Researcher: The target is the Tat (twin-arginine translocation) pathway signal sequence from Insolitispirillum peregrinum, and the binder is a 65-residue miniprotein.
Target sequence: MVSLSRRSFLRASTAVATAAVVGVGSLMPSPSQAATQLIAWDKAVPPADYPERVIGKVDAPVTIIEYSSLTCGHCATFHNEVLPMVKEKLLDTGKARLVVRDFPLDQYAFAAALIARRAPKESYEGLVATYFAQQHVWTRSEKPVDTLKQYALLSGMSVQDVEAALKDDALFQAIRQVQISAGSAYGIKATPTFVVEGKVVEGVQSYDTLKAMVEAAKK
Starting design: MKELLRELFAEYRGDPDRVIFMLGVLLNTPEFPMPGPGTDPREALARLDPELRREFEEVYEEFRR

Folding the sequences together gives this model.
């Protein structure tokens, strides 16, 4: 098996290039890539090495993008107070999906984002929920990074995984690019900010507002 | 503090934003706020400790040559 480099693999897999003559690439990309590919209106598609995470059904007809910072109090309000009903009524029912993107407001939001994005896909949602639920604890800790690591360990990450996440330069640059692209493509300067069908809405949104936006987008 | 900064700049190929991030991780204190997007992270260093900002800039210049 030739697995040297992406270019070498592609050249060694000339059959892949011949398959491209058929004009059909991968029909079913990974869940992260599917979320990205299905957002036709999105002007700020993340870099390839940014693991997108979907809350809800991957194939939901409406996508809500949330730009969020793990140290933002209003983001915690949305995730702790509003998201449970949104999840039950809109996401778990398949009416919409939520794609959470990082817009870190400070170094500790950035550290939390690195750790959460490196978490196993199945652990991401729970770890983010914990970071928001315990925001007042870890942001006021004398050692905030140590407290973030403790939550990640309880979620099942190893010490090595957490340390690797903080040292992951490719992911750091990807998160920075997501943040820059949010500003340049959508004018985003504050969190939380939501994008639904290209419409940018600042601030904590109620369940009723999100429901109305999802219903309008389906039409 | 300059020797730590030299180590970080060498590790992260002279990327000042990456060095400041790692410095924040190592300081591990709620008193090191990084300002939001569009703000120069080196301004955050100056607000935390002007001497640290000065040392940061001196080491950064060593790597830019």
């Amino acid at each position: 098996m030739v697995s040297l480099s992406r270019r070498s693999f592609l050249r060694a897999s000339t059959a892949v290039a011949t398959a491209a003559v058929v004009g059909v690439g991968s029909l079913m990309p990974s869940p992260s890539q599917a979320a990205t590919q299905l957002i036709a209106w999105d002007k700020a598609v993340p870099p390839a090495d940014y693991p997108e995470r979907v809350i809800g059904k991957v194939d939901a007809p409406v996508t809500i993008i949330e730009y969020s910072s793990l140290t933002c109090g209003h983001c915690a309000t949305f995730h702790n107070e509003v998201l449970p009903m949104v999840k039950e009524k809109l996401l778990d029912t398949g009416k919409a999906r939520l794609v959470v993107r990082d817009f870190p407001l400070d170094q500790y939001a950035f550290a939390a984002a690195l750790i959460a994005r490196r978490a196993p896909k199945e652990s991401y949602e729970g770890l983010v929920a914990t970071y928001f639920a315990q925001q007042h604890v870890w942001t006021r800790s004398e050692k905030p990074v140590d407290t973030l690591k403790q939550y990640a360990l309880l979620s099942g990450m190893s010490v090595q995984d957490v340390e690797a996440a903080l040292k992951d330069d490719a992911l750091f640059q990807a998160i920075r690019q997501v943040q820059i692209s949010a500003g340049s493509a959508y004018g985003i300067k504050a969190t939380p900010t939501f994008v639904v069908e290209g419409k940018v809405v600042e601030g904590v949104q109620s369940y009723d507002t999100l429901k109305a936006m999802v219903e309008a987008a389906k039409k | 503090m300059k020797e730590l900064l030299r180590e970080l700049f060498a590790e992260y190929r002279g990327d000042p934003d990456r060095v400041i991030f790692m410095l924040g991780v190592l300081l591990n204190t709620p008193e090191f706020p990084m300002p939001g997007p569009g703000t120069d992270p080196r301004e955050a260093l100056a607000r935390l400790d002007p001497e640290l900002r000065r040392e940061f800039e001196e080491v950064y210049e060593e790597f830019r040559r």
Nothing here has been tested in a laboratory: the structures, and every effect on binding, are a model's predictions. The first round is R18I. What is your verdict on it for binding the target: a help, a hindrance, or neither?

Modeller: A large hindrance, by prediction, so the starting design remains the current lead. R18 sits on the binder's second helix. Its side chain forms a salt bridge with the target's D169, hydrogen-bonds to the backbone of the target's L166 and K167, and rests against D169 and F172. With I18 the model finds no binding arrangement it trusts. The likely reason is charge: isoleucine has none to offer D169.

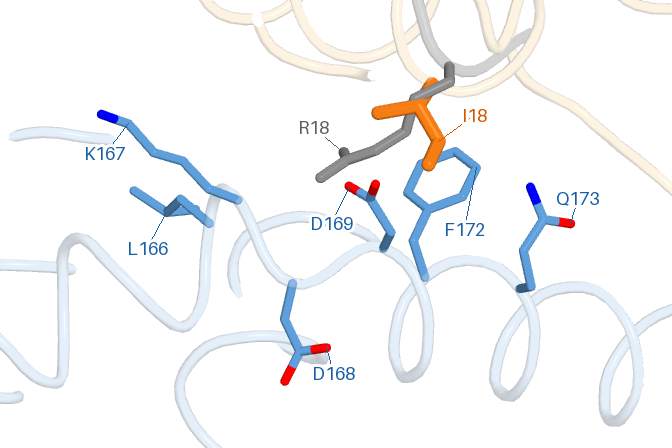
Close-up of R18I, with the old side chain in gray, the new one in orange and the target's L166, K167, D168, D169, F172 and Q173 in blue. Each close-up shows one of several predicted models, with close polar atoms joined by dashes; the text counts only contacts that most of the models share.

Researcher: The next round is F21L+N28D. Is it likely to be harmful to binding?

Modeller: No, it is predicted to be roughly neutral, and the current lead stands. F21, on the second helix, packs against the target's Q107, F110, A111, L114 and F172; L21 keeps only F110 and F172. N28, in the loop after that helix, lies against the target's K143 and V145, and its side chain hydrogen-bonds to V145's backbone and to D146. D28 keeps the packing and bonds to the backbone of both V145 and D146. Perhaps the smaller leucine costs something that the aspartate repays, but the pair can't show that.

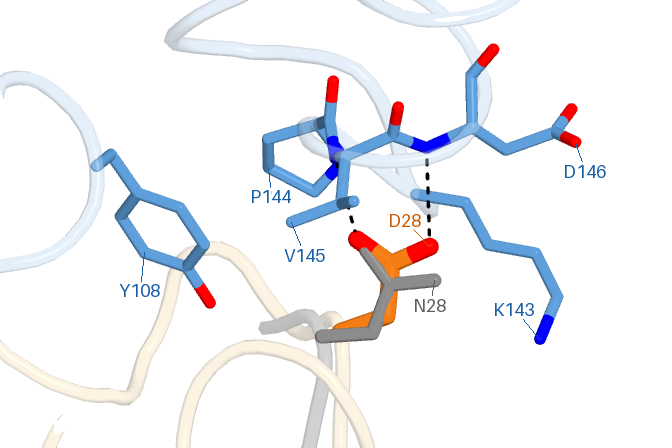
Close-up of N28D beside the target's Y108, K143, P144, V145 and D146.

Researcher: Now P30Y+P37L. Which direction does the affinity for the target move?

Modeller: Nowhere much, according to the model, and the current lead is unchanged. Both prolines are in loops. P30 touches the target's E142 and P144, while Y30 holds on to P144 alone. P37 touches the target's F103 and Q179, and L37 keeps both and adds I180. One contact goes and another arrives, which may be why the prediction hardly moves.

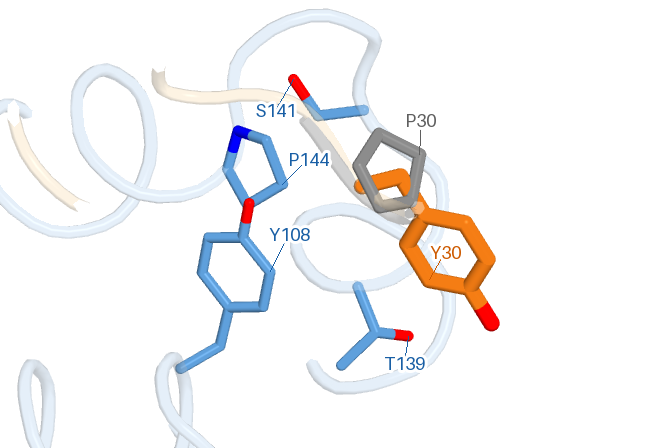
P30Y, with the old binder laid onto the new pose, beside the target's Y108, T139, S141 and P144.

Researcher: The following round is I20Y+F21I. Is binding preserved, improved, or reduced?

Modeller: Reduced, by the model's estimate, so the current lead stays. I20 makes only slight contact with the target's Q107, whereas F21 beside it has the broad packing on Q107, F110, A111, L114 and F172. The variant gives no reliable pose, so its contacts can't be read. Isoleucine lacks phenylalanine's aromatic ring, which may matter among those residues, though Y20 could equally be to blame.

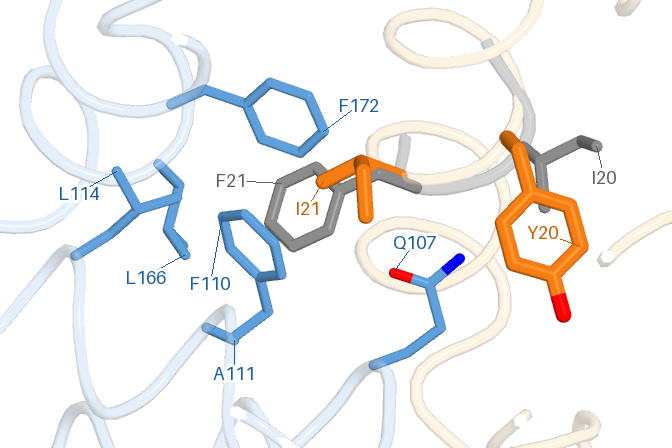
I20Y+F21I, laid onto the earlier design's pose, beside the target's Q107, F110, A111, L114, L166 and F172.

Researcher: Next, N28Q alone. Does it make the association less stable?

Modeller: No, the predicted stability is about the same, and the current lead holds. Q28 still packs on the target's K143 and V145, and its side chain still hydrogen-bonds to D146 and to V145's backbone. It adds a bond to D146's backbone, and its own backbone now bonds to the target's Y108. Elsewhere, the binder's G24 gains a backbone hydrogen bond to Q107, while P30 loses P144. Glutamine carries the same amide group as asparagine, which probably explains the small effect.

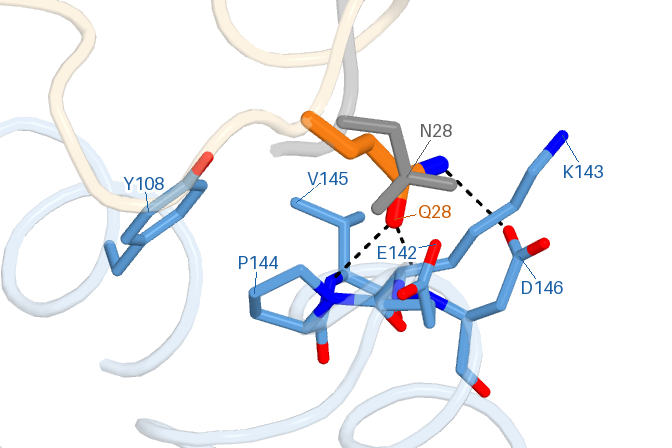
Close-up of N28Q beside the target's Y108, E142, K143, P144, V145 and D146.

Researcher: I20M+F21W comes next. Your verdict: a help, a hindrance, or neither?

Modeller: A hindrance, the model predicts, and the current lead is kept. These are again the lightly touching I20 and the well-packed F21, and again no dependable pose emerges. Tryptophan is aromatic like phenylalanine, so a ring by itself doesn't seem to be enough. Its greater bulk may be the trouble, but M20 changes at the same time.

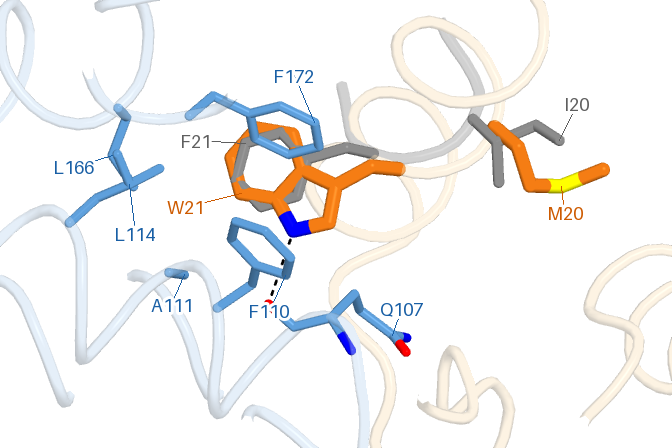
Close-up of I20M+F21W beside the target's Q107, F110, A111, L114, L166 and F172.

Researcher: Then F21L+G36R. Is it likely to be harmful?

Modeller: Yes, likely harmful by prediction, so the current lead stands. F21 is the helix residue packed on the target's Q107, F110, A111, L114 and F172. G36 is in a loop, where its backbone hydrogen-bonds to the backbone of the target's L105. The variant's pose is too uncertain to say which contacts survive. Arginine puts a long, charged side chain where glycine had none, a plausible source of strain, but the two substitutions can't be separated.

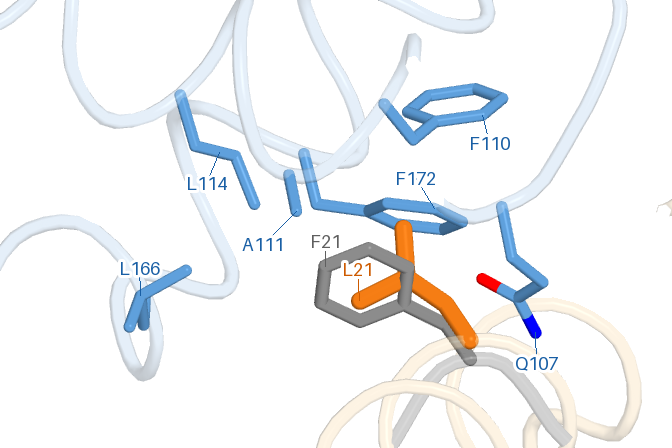
Close-up of F21L, from the round F21L+G36R, beside the target's Q107, F110, A111, L114, L166 and F172.

Researcher: The next is G24I+N28K. Which direction does the affinity move?

Modeller: Sharply downward, in the model's view, and the current lead remains. G24, near the end of the second helix, just grazes the target's Y108. N28 packs on K143 and V145 and hydrogen-bonds to D146 and V145's backbone. Neither new side chain can be placed with confidence. K28 would bring a positive charge near the target's K143, which probably doesn't help, while I24 adds bulk. Their shares in the loss are unknown.

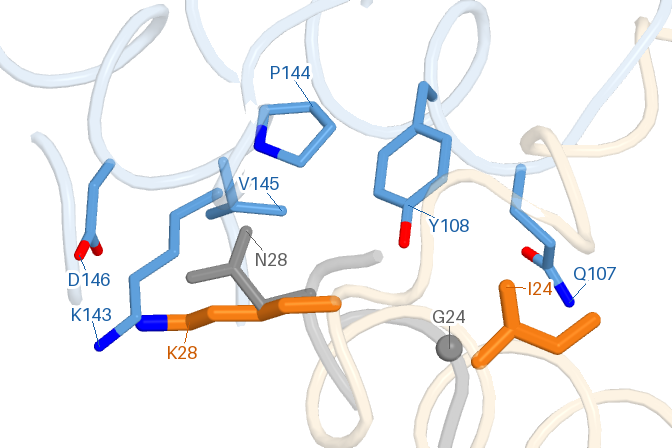
G24I+N28K, laid onto the earlier design's pose, beside the target's Q107, Y108, K143, P144, V145 and D146.

Researcher: Now N28D+G38A. Is binding preserved, improved, or reduced?

Modeller: Improved, by prediction, so both substitutions are carried forward in a new current lead. D28 keeps N28's packing on the target's K143 and V145, and its side chain hydrogen-bonds to the backbone of V145 and D146. Position 38, in a loop, has no steady target contact before or after. Elsewhere the binder's R13 gains a salt bridge with D169, and P37 loses F103. An acid close to K143 is a reasonable match of charge, but the round doesn't isolate D28 from A38.

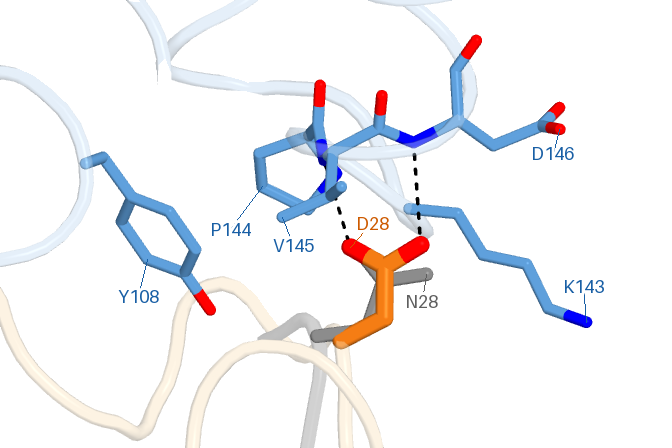
Close-up of N28D beside the target's Y108, K143, P144, V145 and D146.

Researcher: On that lead, M22E+P37E. Does it make the association less stable?

Modeller: No, the association is predicted to become more stable, and E22 and E37 both join the current lead. M22, on the second helix, makes slight contact with the target's L166 and K167; E22 packs on K167 and forms a salt bridge with it. In the loop, P37's packing on L105 fades to a light touch with E37. Opposite charges meeting at K167 offer the likeliest reason, though the substitutions arrive together. The binder's D17 also gains packing on R176, F32 on Q107, and G24 a backbone hydrogen bond to Y108, while V25 loses L166.

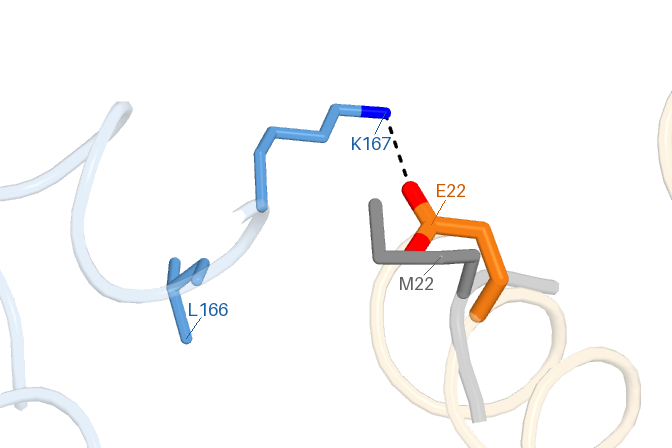
Close-up of M22E beside the target's L166 and K167.

Researcher: R18E is next. A help, a hindrance, or neither?

Modeller: A large hindrance, the model expects, so the current lead is retained. R18 still forms its salt bridge with the target's D169 and packs on D169 and F172. No trustworthy pose is found for E18. Glutamate would set a negative charge near the negative D169, so repulsion probably replaces attraction.

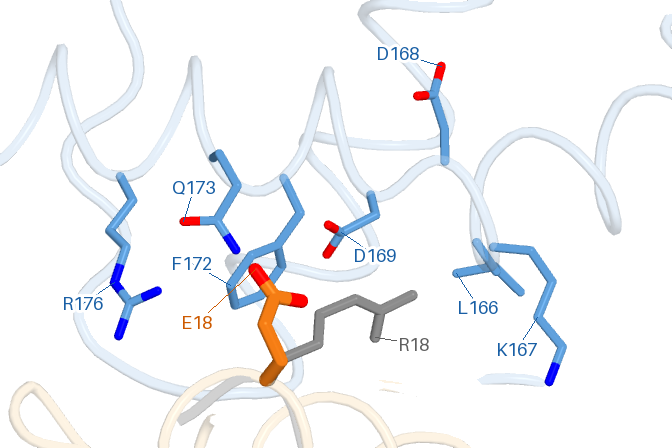
R18E, laid onto the earlier design's pose, beside the target's L166, K167, D168, D169, F172, Q173 and R176.

Researcher: And D28L? Is it likely to be harmful?

Modeller: Yes, very harmful by prediction, and the current lead stays. D28 packs on the target's K143, P144 and V145, and its side chain hydrogen-bonds to the backbone of V145 and D146. L28 has no steady target contact, and the whole pose shifts. G24 and T29 lose their backbone bonds to Y108 and P30 loses P144, while P35 gains packing on Y108. Leucine's side chain can't hydrogen-bond, which probably matters here.

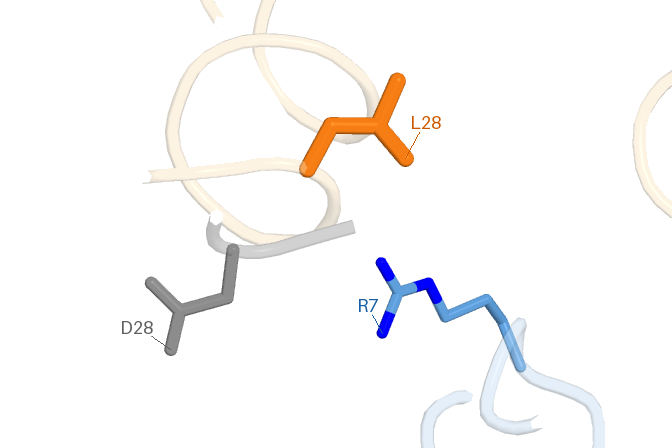
D28L, with the old binder laid onto the new pose, beside the target's R7.

Researcher: Next, G24P+E37D. Which direction does the affinity move?

Modeller: Steeply downward, according to the model, leaving the current lead in place. G24's backbone hydrogen-bonds to the target's Y108, and E37 only brushes L105. The variant has no pose worth reading in detail. Proline fits poorly in most helices, so P24 is the likelier culprit, but D37 came with it.

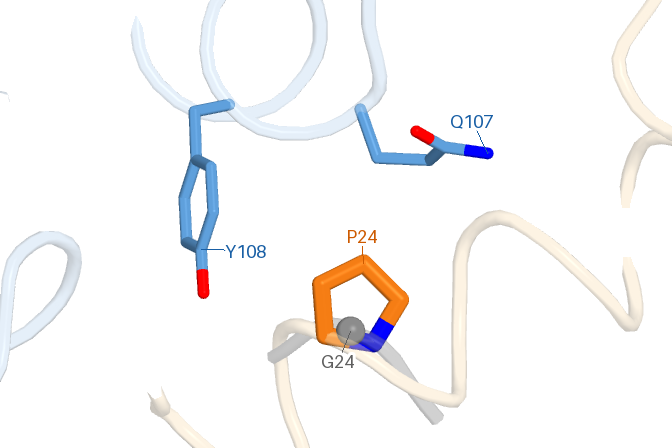
Close-up of G24P beside the target's Q107 and Y108.

Researcher: F21L+V25L follows. Is binding preserved, improved, or reduced?

Modeller: Greatly reduced, by prediction, and the current lead stands. F21 packs on the target's F110, A111, L114 and F172, while L21 reaches only Q107 and F172. V25, also on the second helix, moves from a faint touch on V145 to packing on V145 and L166 as L25. E22 loses its salt bridge with K167, and M34 its packing on D106. The smaller, non-aromatic L21 may account for part of the loss, but the pair hides how much.

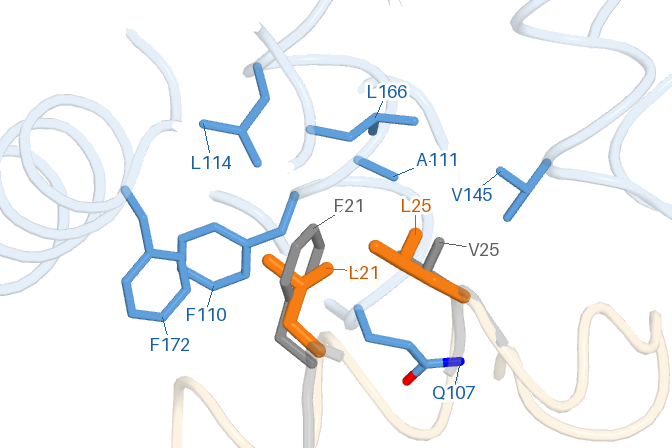
Close-up of F21L+V25L beside the target's Q107, F110, A111, L114, V145, L166 and F172.

Researcher: Now G24A alone. Does it make the association less stable?

Modeller: No, the model has it becoming more stable, and A24 enters the current lead. The backbone hydrogen bond to the target's Y108 remains, and A24 now packs on Q107 and Y108. The binder's I20 and F21 also gain packing on Q107. A small methyl group seems to add contact without much bulk.

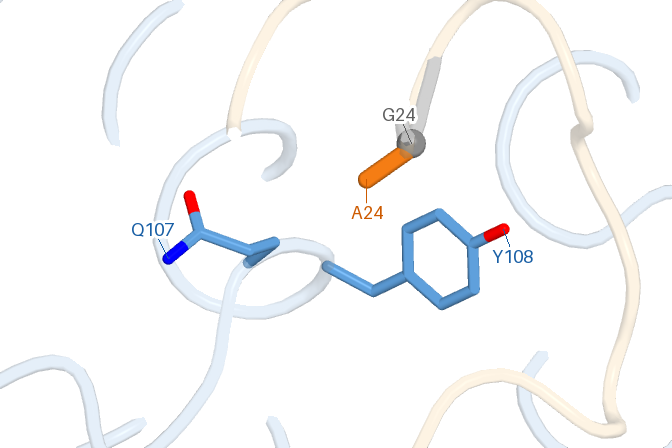
Close-up of G24A beside the target's Q107 and Y108.

Researcher: Then P30L. A help, a hindrance, or neither?

Modeller: A large hindrance, as predicted, so the current lead doesn't change. P30 packs on the target's S141, E142 and P144; L30 packs on R140, S141 and E142. Y12 even gains packing on D169. Losing P144 looks too small to explain so large a drop, so the contacts leave the cause open.

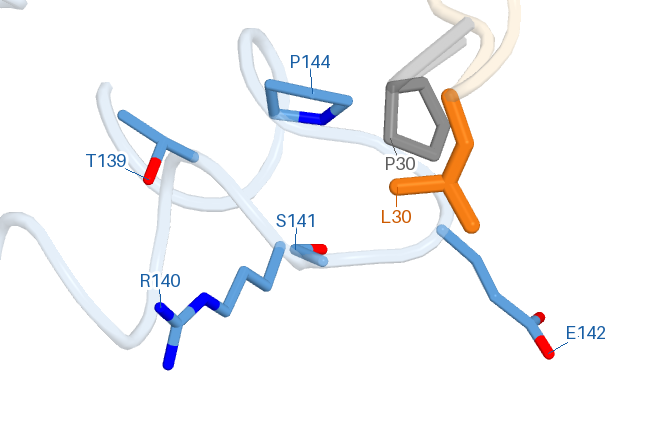
Close-up of P30L beside the target's T139, R140, S141, E142 and P144.

Researcher: And D28G+M34I? Is it likely to be harmful?

Modeller: Yes, very harmful in the model's estimate, and the current lead is kept. D28 packs on the target's K143 and V145, its side chain hydrogen-bonds to the backbone of V145 and D146, and its own backbone bonds to Y108. G28 merely skims Y108, E142, K143 and P144. M34, in the loop, packs on D106, Y108 and T139, but I34 just grazes D106. F32 also loses Q107. Glycine has no side chain to hydrogen-bond with, a likely part of the loss, though I34 may contribute.

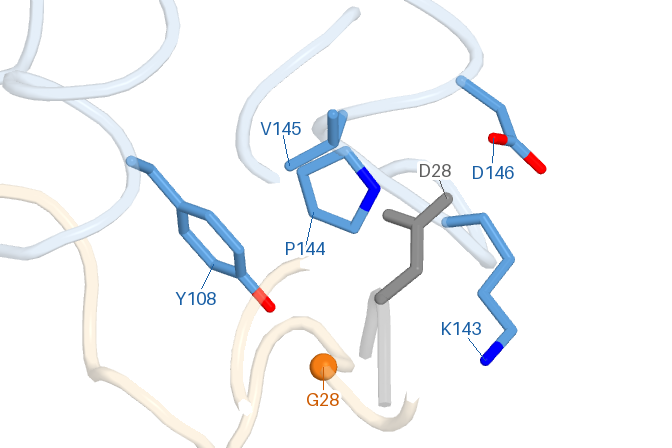
Close-up of D28G beside the target's Y108, K143, P144, V145 and D146.

Researcher: Which design is the overall best, then?

Modeller: The lead that carries N28D, G38A, M22E, P37E and G24A. It is predicted to bind far better than the starting design.
Final design: MKELLRELFAEYRGDPDRVIFELAVLLDTPEFPMPGEATDPREALARLDPELRREFEEVYEEFRR

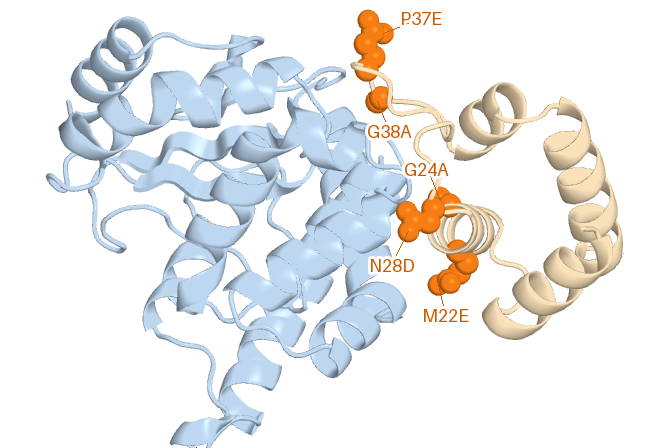
The whole final complex, with the target in pale blue, the binder in pale orange and the side chains that differ from the start as orange spheres.

Researcher: What does this target want from a binder?

Modeller: The predictions favor matching its charges first. Position 18 wants arginine facing D169: the neutral and the acidic replacement each fail badly alone. Near K167, an acid at 22 looks useful, though E22 was only tried with E37. D17 already pairs with R176.

Position 28 wants a short polar side chain that reaches the backbone of V145 and D146. Asparagine, glutamine and aspartate all look workable, with aspartate in the best design. Leucine fails alone, and lysine and glycine fail in pairs.

At 21, keep phenylalanine against Q107, F110, A111, L114 and F172. Leucine, isoleucine and tryptophan never bring a predicted gain, although each came with another substitution. Position 24 wants to be small: alanine helps alone, while isoleucine and proline appear only in failing pairs.

Keep proline at 30, since leucine is costly there, even though tyrosine passed in a neutral pair. Methionine at 34 has useful contacts, but its one replacement was tested alongside G28. The separate effects of A38 and E37 remain unknown.